How a nanobody's mutations fare against a bacterial transcriptional regulator

How does the starting design sit on its target? The target is a transcriptional regulator from bacteria, and the chain used here may be only one domain of it. The binder is a nanobody, a single antibody domain that usually makes contact through three variable loops. At the start, modelling gives no dependable placement for it, so its contacts cannot be described. No laboratory measurement supports anything below: the structures and the verdicts on binding are all computed. Residues are numbered sequentially along each chain as shown, not by an antibody scheme.

The target sequence: MNGPTPRNTAAPASREDWHPADIVAALRKAGWSLRRLSVHNNQYPNSFAKALARPWPKAERLIAEAIGIPPEEIWPTRHAKRLERIARRDQRAAEGRASRPRRRSANPSPTA
The starting binder: QVQLVESGGGLVQAGGSLRLSCAASGYNVIIDPAGWFRQAPGKEREGVAAMSPGGSLTLYADSVKGRFTISRDKGKNTVYLQMDSLKPEDTATYYCAAEIYYRSSSVSFHWGQGTQVTVSS

Structure prediction before any mutation:
């Protein structure tokens, strides 16, 4: 029961993620700094700078919103990898999850 | 507390079409990324389609490519699966899954409860 897996790659060709300097510049042109954006979102001032170096979906989304373009245009490689992971989430070795078809995100309520 | 709610399932003749919807219940939520999955009785759940938040990155299972289209309404936090040229083999419970941003809290992964699609020959 290897059902077919999603094998189509992302519709646009894979591109490199933007250089951090280009992200900072785009953010500044939109009237933000990473420090101000971090504080605006109830984070320590240096928090969102970490998203430039390492994947952090929440910060990526907020930075992209501030710039005004989709996050997968800024980080196409990061987002392609995430898309592939969600597509494969239920392909782990068969597990007794038939009654609860959800990934752990909160304490689950049982379903029938 | 946020939940994903699927709708649009039903009974349809082979060759027909259905459009499934998945909406996040809750205020000011953002779906990123989202996927559709299906499970027929006695089979493992399989991925059907997945989509990035801006809609420019999509993936499809080989068995549905060209017949199914994932899309979203950016302004409504709703993700759709348009299913055309349906076959009896497409009969399954269809689930949406997504990572959801709720206000300024951290992202959570969620499954919907499922909607039944039955394709008769």
């Amino acid at each position: 029961m290897n059902g077919p897996t999603p094998r189509n790659t992302a519709a646009p060709a894979s591109r490199e993620d933007w250089h951090p300097a280009d992200i900072v510049a785009a953010l500044r042109k939109a009237g933000w700094s990473l420090r101000r954006l971090s504080v605006h979102n109830n984070q320590y001032p240096n928090s969102f700078a970490k998203a430039l170096a390492r994947p952090w979906p929440k910060a990526e989304r907020l930075i992209a919103e501030a710039i005004g373009i989709p996050p997968e245009e800024i980080w196409p490689t990061r987002h392609a990898k995430r898309l592939e992971r969600i597509a494969r989430r239920d392909q782990r070795a068969a597990e007794g999850r038939a009654s609860r078809p959800r990934r752990r995100s909160a304490n689950p309520s049982p379903t029938a | 507390q946020v939940q994903l709610v699927e709708s649009g399932g039903g009974l349809v003749q082979a060759g027909g079409s259905l459009r499934l919807s998945c909406a996040a219940s809750g205020y000011n939520v953002i779906i990123d990324p989202a996927g559709w999955f299906r499970q027929a009785p006695g089979k493992e759940r399989e991925g059907v389609a997945a989509m990035s938040p801006g809609g420019s990155l999509t993936l499809y299972a080989d068995s549905v490519k060209g017949r199914f289209t994932i899309s979203r309404d950016k302004g409504k936090n709703t993700v759709y699966l348009q299913m055309d040229s349906l076959k009896p083999e497409d009969t399954a419970t269809y689930y949406c899954a997504a990572e959801i941003y709720y206000r300024s809290s951290s992202v959570s992964f969620h499954w919907g409860q499922g909607t039944q699609v039955t394709v008769s020959s």

Each round changes the current lead, meaning the best design so far, and a mutation is kept only if the prediction improves.

1. What happens when the second loop's glycine 54 becomes a tyrosine, G54Y? The mutation is predicted to be beneficial, and it is carried forward. The starting pose was unsettled, so there is no earlier contact to compare. In the new model, the binder's Y54 lies against the target's P71 and E72, and its backbone hydrogen-bonds to E72. Glycine has no side chain, so a likely reason is that the tyrosine ring supplies a surface that can rest against the proline.

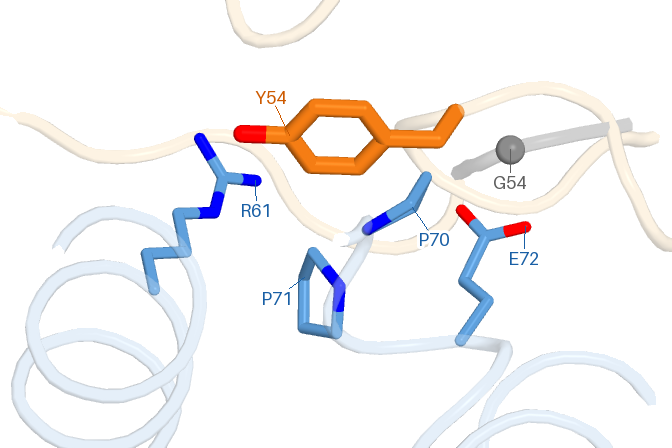
Close-up of G54Y, with the old side chain in gray, the new one in orange and the target's R61, P70, P71 and E72 in blue. Each close-up shows one of several predicted models, with close polar atoms joined by dashes; the text counts only contacts that most of the models share.

2. Can position 33, in the first loop, take an acid in place of proline, P33D? This one is predicted to be strongly deleterious, and the current lead stays as it was. In the lead, the binder's P33 sits against the target's R82, L83 and I86. With D33 the model no longer settles on a placement, so no replacement contacts can be read. R82 might welcome a negative charge, but L83 and I86 are greasy, and burying an acid beside them is probably costly.

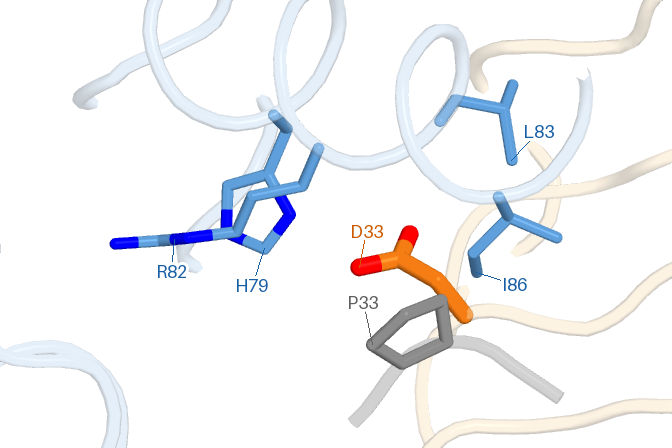
Close-up of P33D, with the target's H79, R82, L83 and I86.

3. What if position 33 becomes valine while serine 56 in the second loop becomes leucine, P33V + S56L? Together the two mutations are predicted to be beneficial, and both join the lead. V33 keeps the proline's contacts with the target's R82, L83 and I86. S56 had hydrogen-bonded to E72 through both side chain and backbone; L56 gives that up and rests against P70, E72 and E73. The pose also shifts, bringing the binder's F37 against R89 and V107 against P57. Added greasy surface may help, but the round does not separate the two mutations.

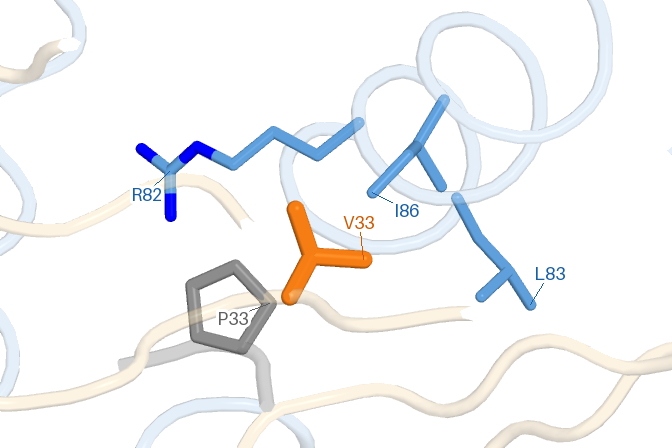
Close-up of P33V, with the target's R82, L83 and I86.

4. How does the lead respond to D32N + L56I + S104L, one mutation in each loop? The set is predicted to be strongly deleterious, so none of it is kept. N32 has the same slight contact with the target's P57 and R82 that D32 had. I56 still covers P70, E72 and E73 and adds a backbone hydrogen bond to E72, while L104 only grazes N41 and K58. Elsewhere the shifted pose loses F37's contact with R89, P53's with E72, and R103's backbone hydrogen bond to K58. One possible factor is that asparagine lacks the negative charge aspartate offers near R82, though the blame cannot be assigned to any one change.

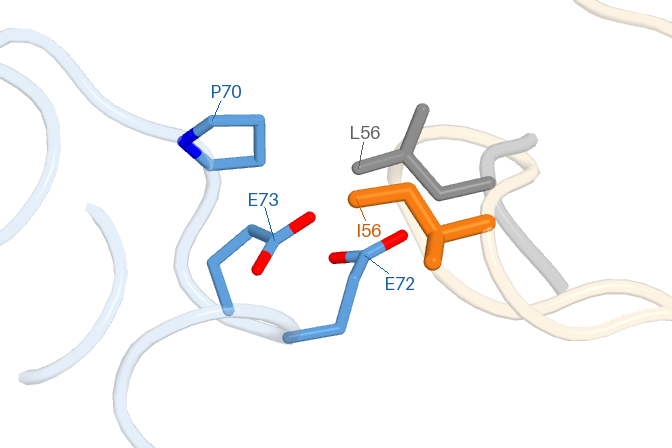
Close-up of L56I, with the target's P70, E72 and E73.

5. Does the first loop do better or worse with a phenylalanine at position 30, I30F? The prediction is beneficial, and F30 enters the lead. The binder's I30 had only a marginal contact with the target's R61, whereas F30 lies firmly against it. D32 also comes to rest on P57. Aromatic rings often pair well with the positive charge of arginine, which plausibly explains the gain.

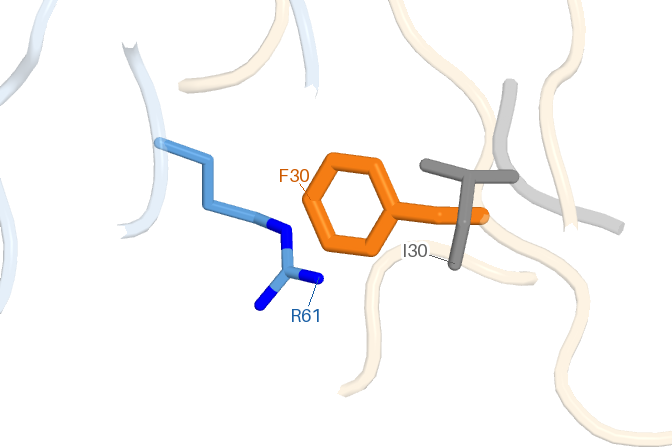
Close-up of I30F, with the target's R61.

6. What does the neighboring aspartate contribute, if it is replaced by threonine, D32T? Losing it is predicted to be strongly deleterious, and D32 remains in the lead. The aspartate touches the target's P57 and forms a salt bridge with R82. T32 keeps the P57 contact but not the salt bridge, and the pose shifts. Since threonine carries no charge, the missing partner for R82 is the likeliest reason.

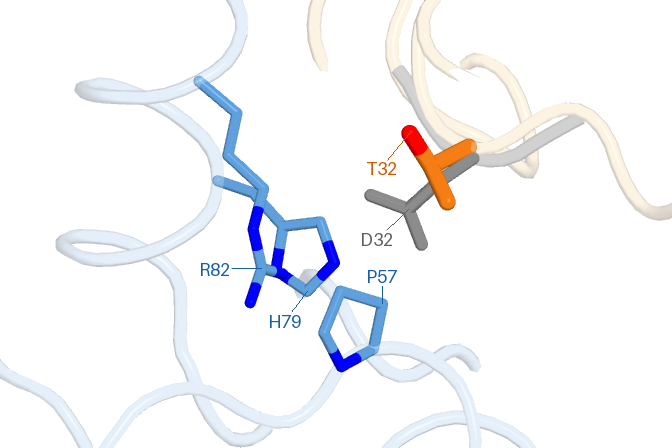
Close-up of D32T, with the target's P57, H79 and R82.

7. How does a three-part change to the third loop fare, E99Q + Y102S + S106E? As a group the mutations are predicted to be beneficial, and all three are carried forward. Q99 gives up a salt bridge to the target's R85 and makes only slight contact with R82. Y102 had no steady contact; S102 forms a backbone hydrogen bond to K58. S106 also had none, while E106 hydrogen-bonds to W56, lies against it and forms a salt bridge with K58. S105 trades its contacts with W56 for a backbone hydrogen bond to K58. The new acid facing a lysine is a reasonable explanation, but the three changes were not tested apart.

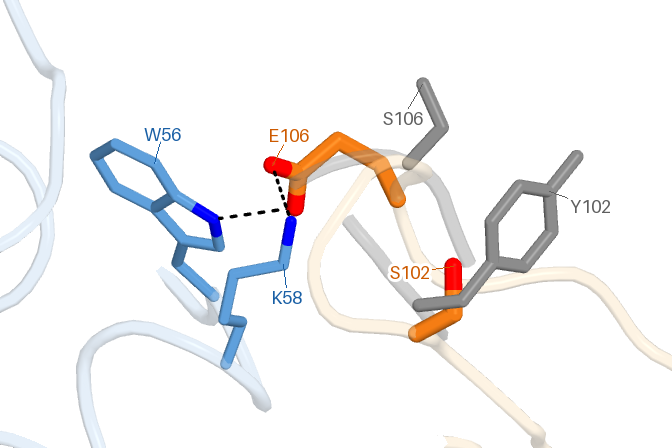
Close-up of S106E and Y102S, with the target's W56 and K58.

8. Can the second loop accept a charge and a large ring together, P53E + T58W? The pair is predicted to be strongly deleterious, and the lead is unchanged. P53 had rested on the target's E72 and H79; E53 instead forms a salt bridge with R61 and a backbone hydrogen bond to E72. T58 only brushed L83, while W58 lies against P4. The pose shifts, and though L56 gains a backbone hydrogen bond to E72 and R103 a salt bridge with E65, the backbone hydrogen bonds of G55, S102 and S105 are lost. Tryptophan is far bulkier than threonine and may displace the loop, but either mutation could be responsible.

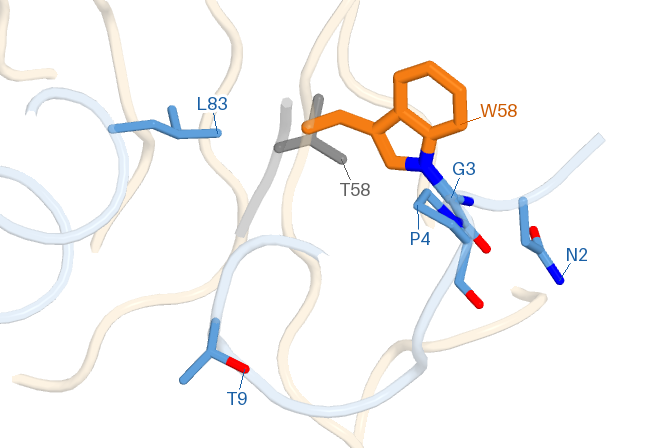
Close-up of T58W, with the target's N2, G3, P4, T9 and L83.

9. Is any greasy side chain enough at position 30, as F30L would test? Leucine here is predicted to be deleterious, so F30 stays. L30 still rests on the target's R61, as the phenylalanine did. However, D32 loses both its contact with P57 and its salt bridge with R82, P53 leaves E72, and the binder's K76 ends up near the like-charged R61. Leucine has no aromatic ring to offer the arginine, which may be what is missed.

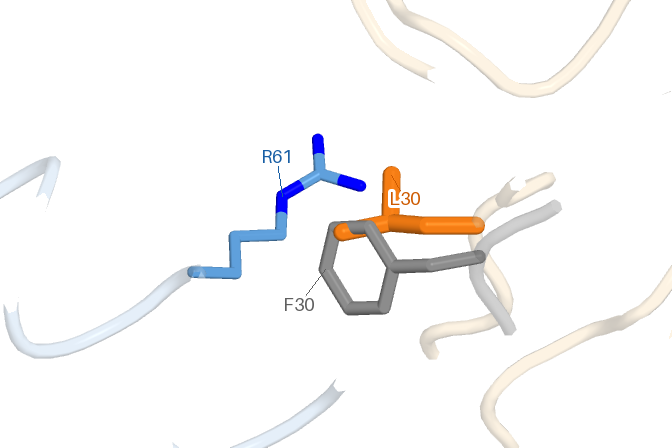
Close-up of F30L, with the target's R61.

10. What follows when three second-loop residues all grow larger, A50V + Y54W + G55L? The combination is predicted to be strongly deleterious, and the lead stands. In that lead, A50 touches the target's L83, and G55 makes a backbone hydrogen bond to E72. Y54 hydrogen-bonds to E65, covers P70, P71 and E72, and adds a backbone hydrogen bond to E72. The variant has no reliable placement, so its own contacts are unknown. Crowding from the added bulk is plausible, but no single mutation can be blamed.

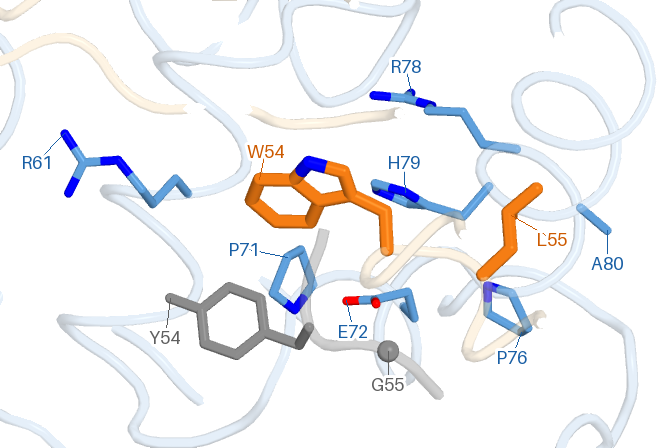
Close-up of Y54W and G55L, with the variant laid onto the earlier design's pose beside the target's R61, P71, E72, P76, R78, H79 and A80.

11. What if position 50 shrinks while position 55 gains a ring, A50G + G55Y? These two are also predicted to be strongly deleterious together, and neither is kept. At stake are A50's contact with the target's L83 and G55's backbone hydrogen bond to E72. Once more the model finds no dependable pose. A large side chain at position 55 may not fit where glycine did, although the loss of A50's methyl group could matter too.

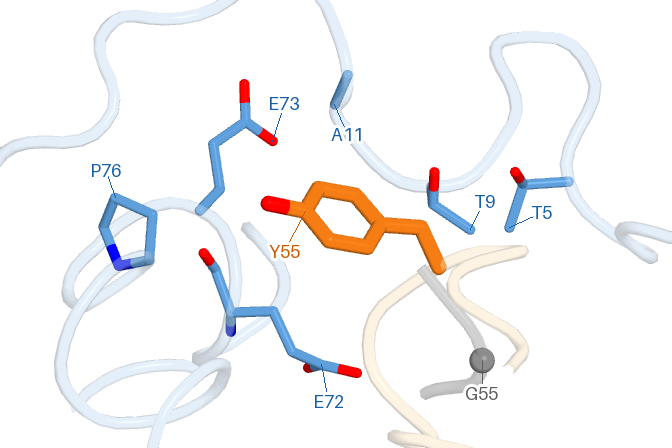
Close-up of G55Y, with the variant laid onto the earlier design's pose beside the target's T5, T9, A11, E72, E73 and P76.

12. How does the lead take a proline in the second loop and a lysine in the third, G55P + Y101K? Their joint effect is predicted to be strongly deleterious, and the lead does not change. G55 supplies the backbone hydrogen bond to the target's E72, while Y101 lies against P57, K58 and R61 and hydrogen-bonds to R61. The variant's pose is unsettled. Lysine would bring a positive charge toward K58 and R61, so repulsion is a fair suspicion, but proline's share is unknown.

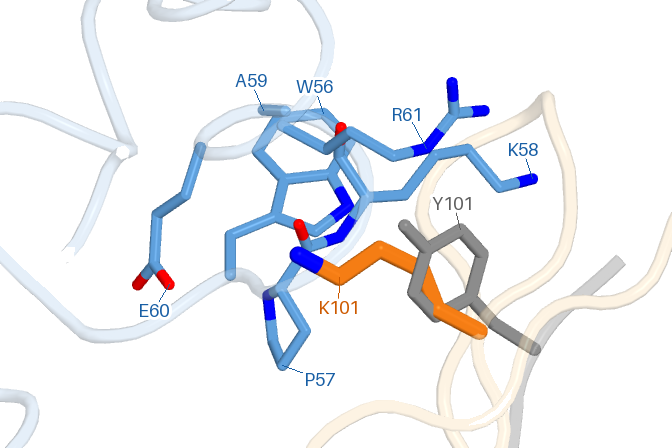
Close-up of Y101K, with the variant laid onto the earlier design's pose beside the target's W56, P57, K58, A59, E60 and R61.

13. Does it matter which greasy chain sits at position 57, as in L57M? The swap is predicted to be neutral, and the lead keeps its leucine. L57 rests on the target's H79 and A80; M57 does the same and also reaches P76. The two side chains are similar in size and both are apolar, which fits the lack of change.

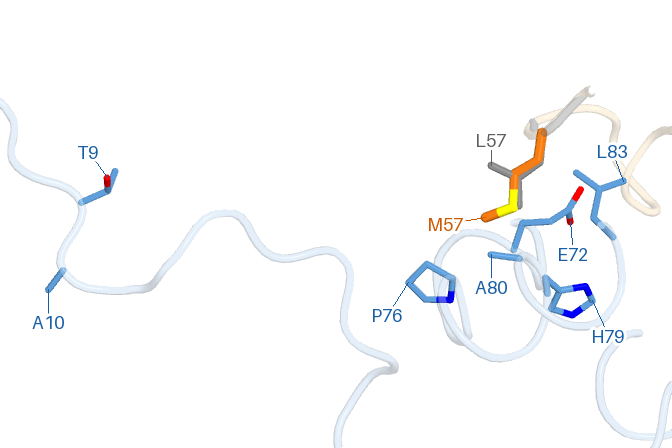
Close-up of L57M, with the target's T9, A10, E72, P76, H79, A80 and L83.

14. Can an acid stand in for the tyrosine at position 54, Y54E? The replacement is predicted to be deleterious, and Y54 is retained. E54 still touches the target's P70, P71 and E72 and keeps the backbone hydrogen bond to E72, but the hydrogen bond to E65 is gone. L56 gains a backbone hydrogen bond to E72, and L57 a contact with it. A negative charge so near the acids E65 and E72 is probably unwelcome.

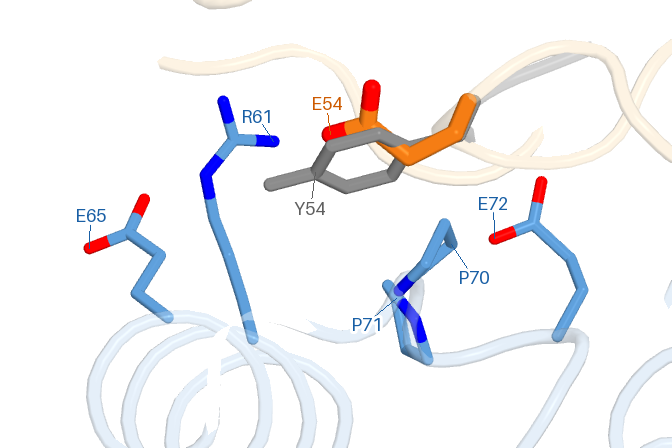
Close-up of Y54E, with the target's R61, E65, P70, P71 and E72.

15. What does proline 53 do that a glycine would not, as P53G asks? Removing the proline is predicted to be deleterious, so it stays in the lead. Its contacts with the target's E72 and H79 give way to a backbone hydrogen bond from G53 to E72. The pose shifts: D32 now touches R82 and L56 gains a backbone hydrogen bond to E72, while G55 and S105 lose theirs to E72 and K58. Glycine has no side chain to cover the target and is more flexible, either of which could weaken predicted binding.

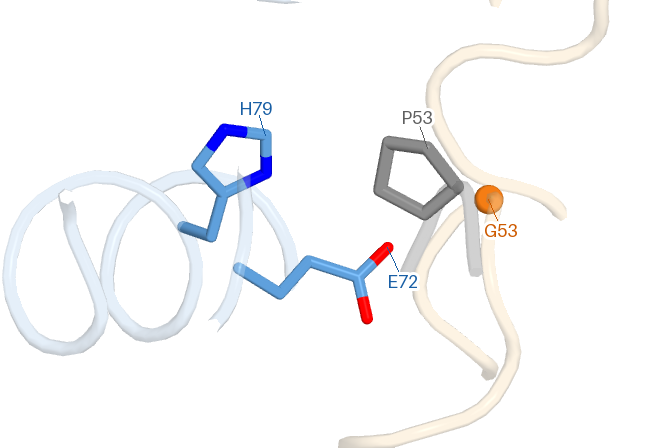
Close-up of P53G, with the target's E72 and H79.

16. Would acids aimed at the target's arginine help, in F30E + L57I + Y101E? The trio is predicted to be strongly deleterious, and the lead is left alone. E30 and E101 both form salt bridges with R61, and E101's side chain also hydrogen-bonds to the backbone of K58. I57 keeps H79 and A80 and adds L83. Yet the pose shifts, and despite a new backbone hydrogen bond from L56 to E72, those from S102 and S105 to K58 disappear, as does E106's hydrogen bond to W56. The new charges may not make up for the lost aromatic rings, though the mutations are not separated.

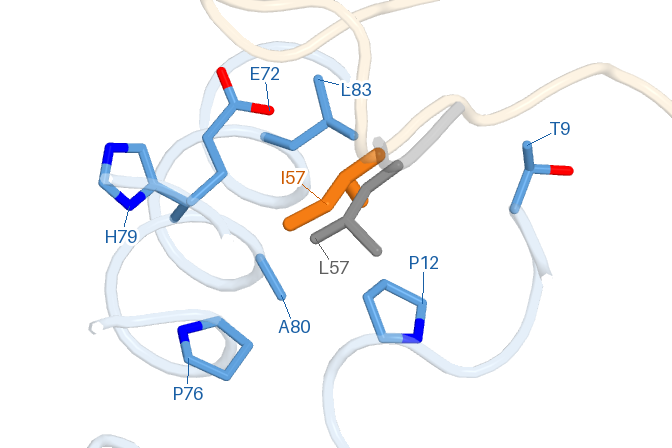
Close-up of L57I, with the target's T9, P12, E72, P76, H79, A80 and L83.

Which design finishes best? It is the lead set in round 7, which carries I30F + P33V + G54Y + S56L + E99Q + Y102S + S106E and is predicted to bind far better than the start, now with a confident pose.

The final binder: QVQLVESGGGLVQAGGSLRLSCAASGYNVFIDVAGWFRQAPGKEREGVAAMSPYGLLTLYADSVKGRFTISRDKGKNTVYLQMDSLKPEDTATYYCAAQIYSRSSEVSFHWGQGTQVTVSS

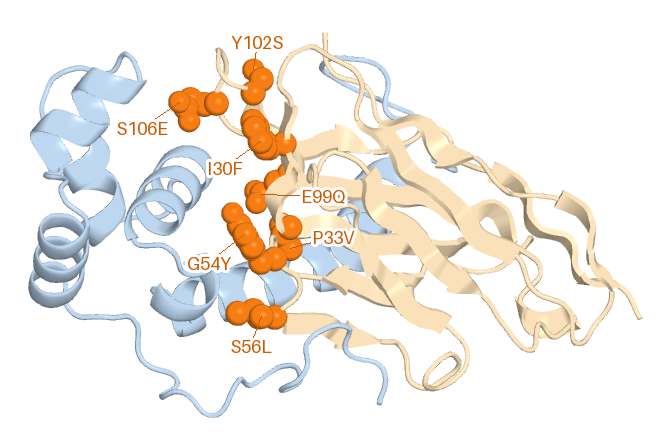
The whole final complex, with the target in pale blue, the binder in pale orange and the side chains that differ from the start as orange spheres.

What, then, does this target want from a binder? In the first loop, the predictions favor an aromatic side chain at position 30 against the target's R61, an acid at 32 to pair with R82, and a compact greasy residue at 33 beside L83 and I86. Uncharged replacements at 32 fare badly, clearly so for threonine and less certainly for asparagine, which was tested in company.

In the second loop, they favor tyrosine at 54, near P70, P71, E65 and E72, and proline at 53. An acid at 54 is best avoided. Position 57 tolerates leucine or methionine, and leucine at 56 is part of a favorable pair. Glycine at 55 and alanine at 50 look worth keeping, but every replacement there came with other mutations.

In the third loop, an acid at 106 suits K58 and W56, and tyrosine at 101 suits the surface around R61; both lessons rest on combined changes. Above all, the predictions favor keeping the contacts that hold the pose: a new salt bridge does not reliably repay their loss.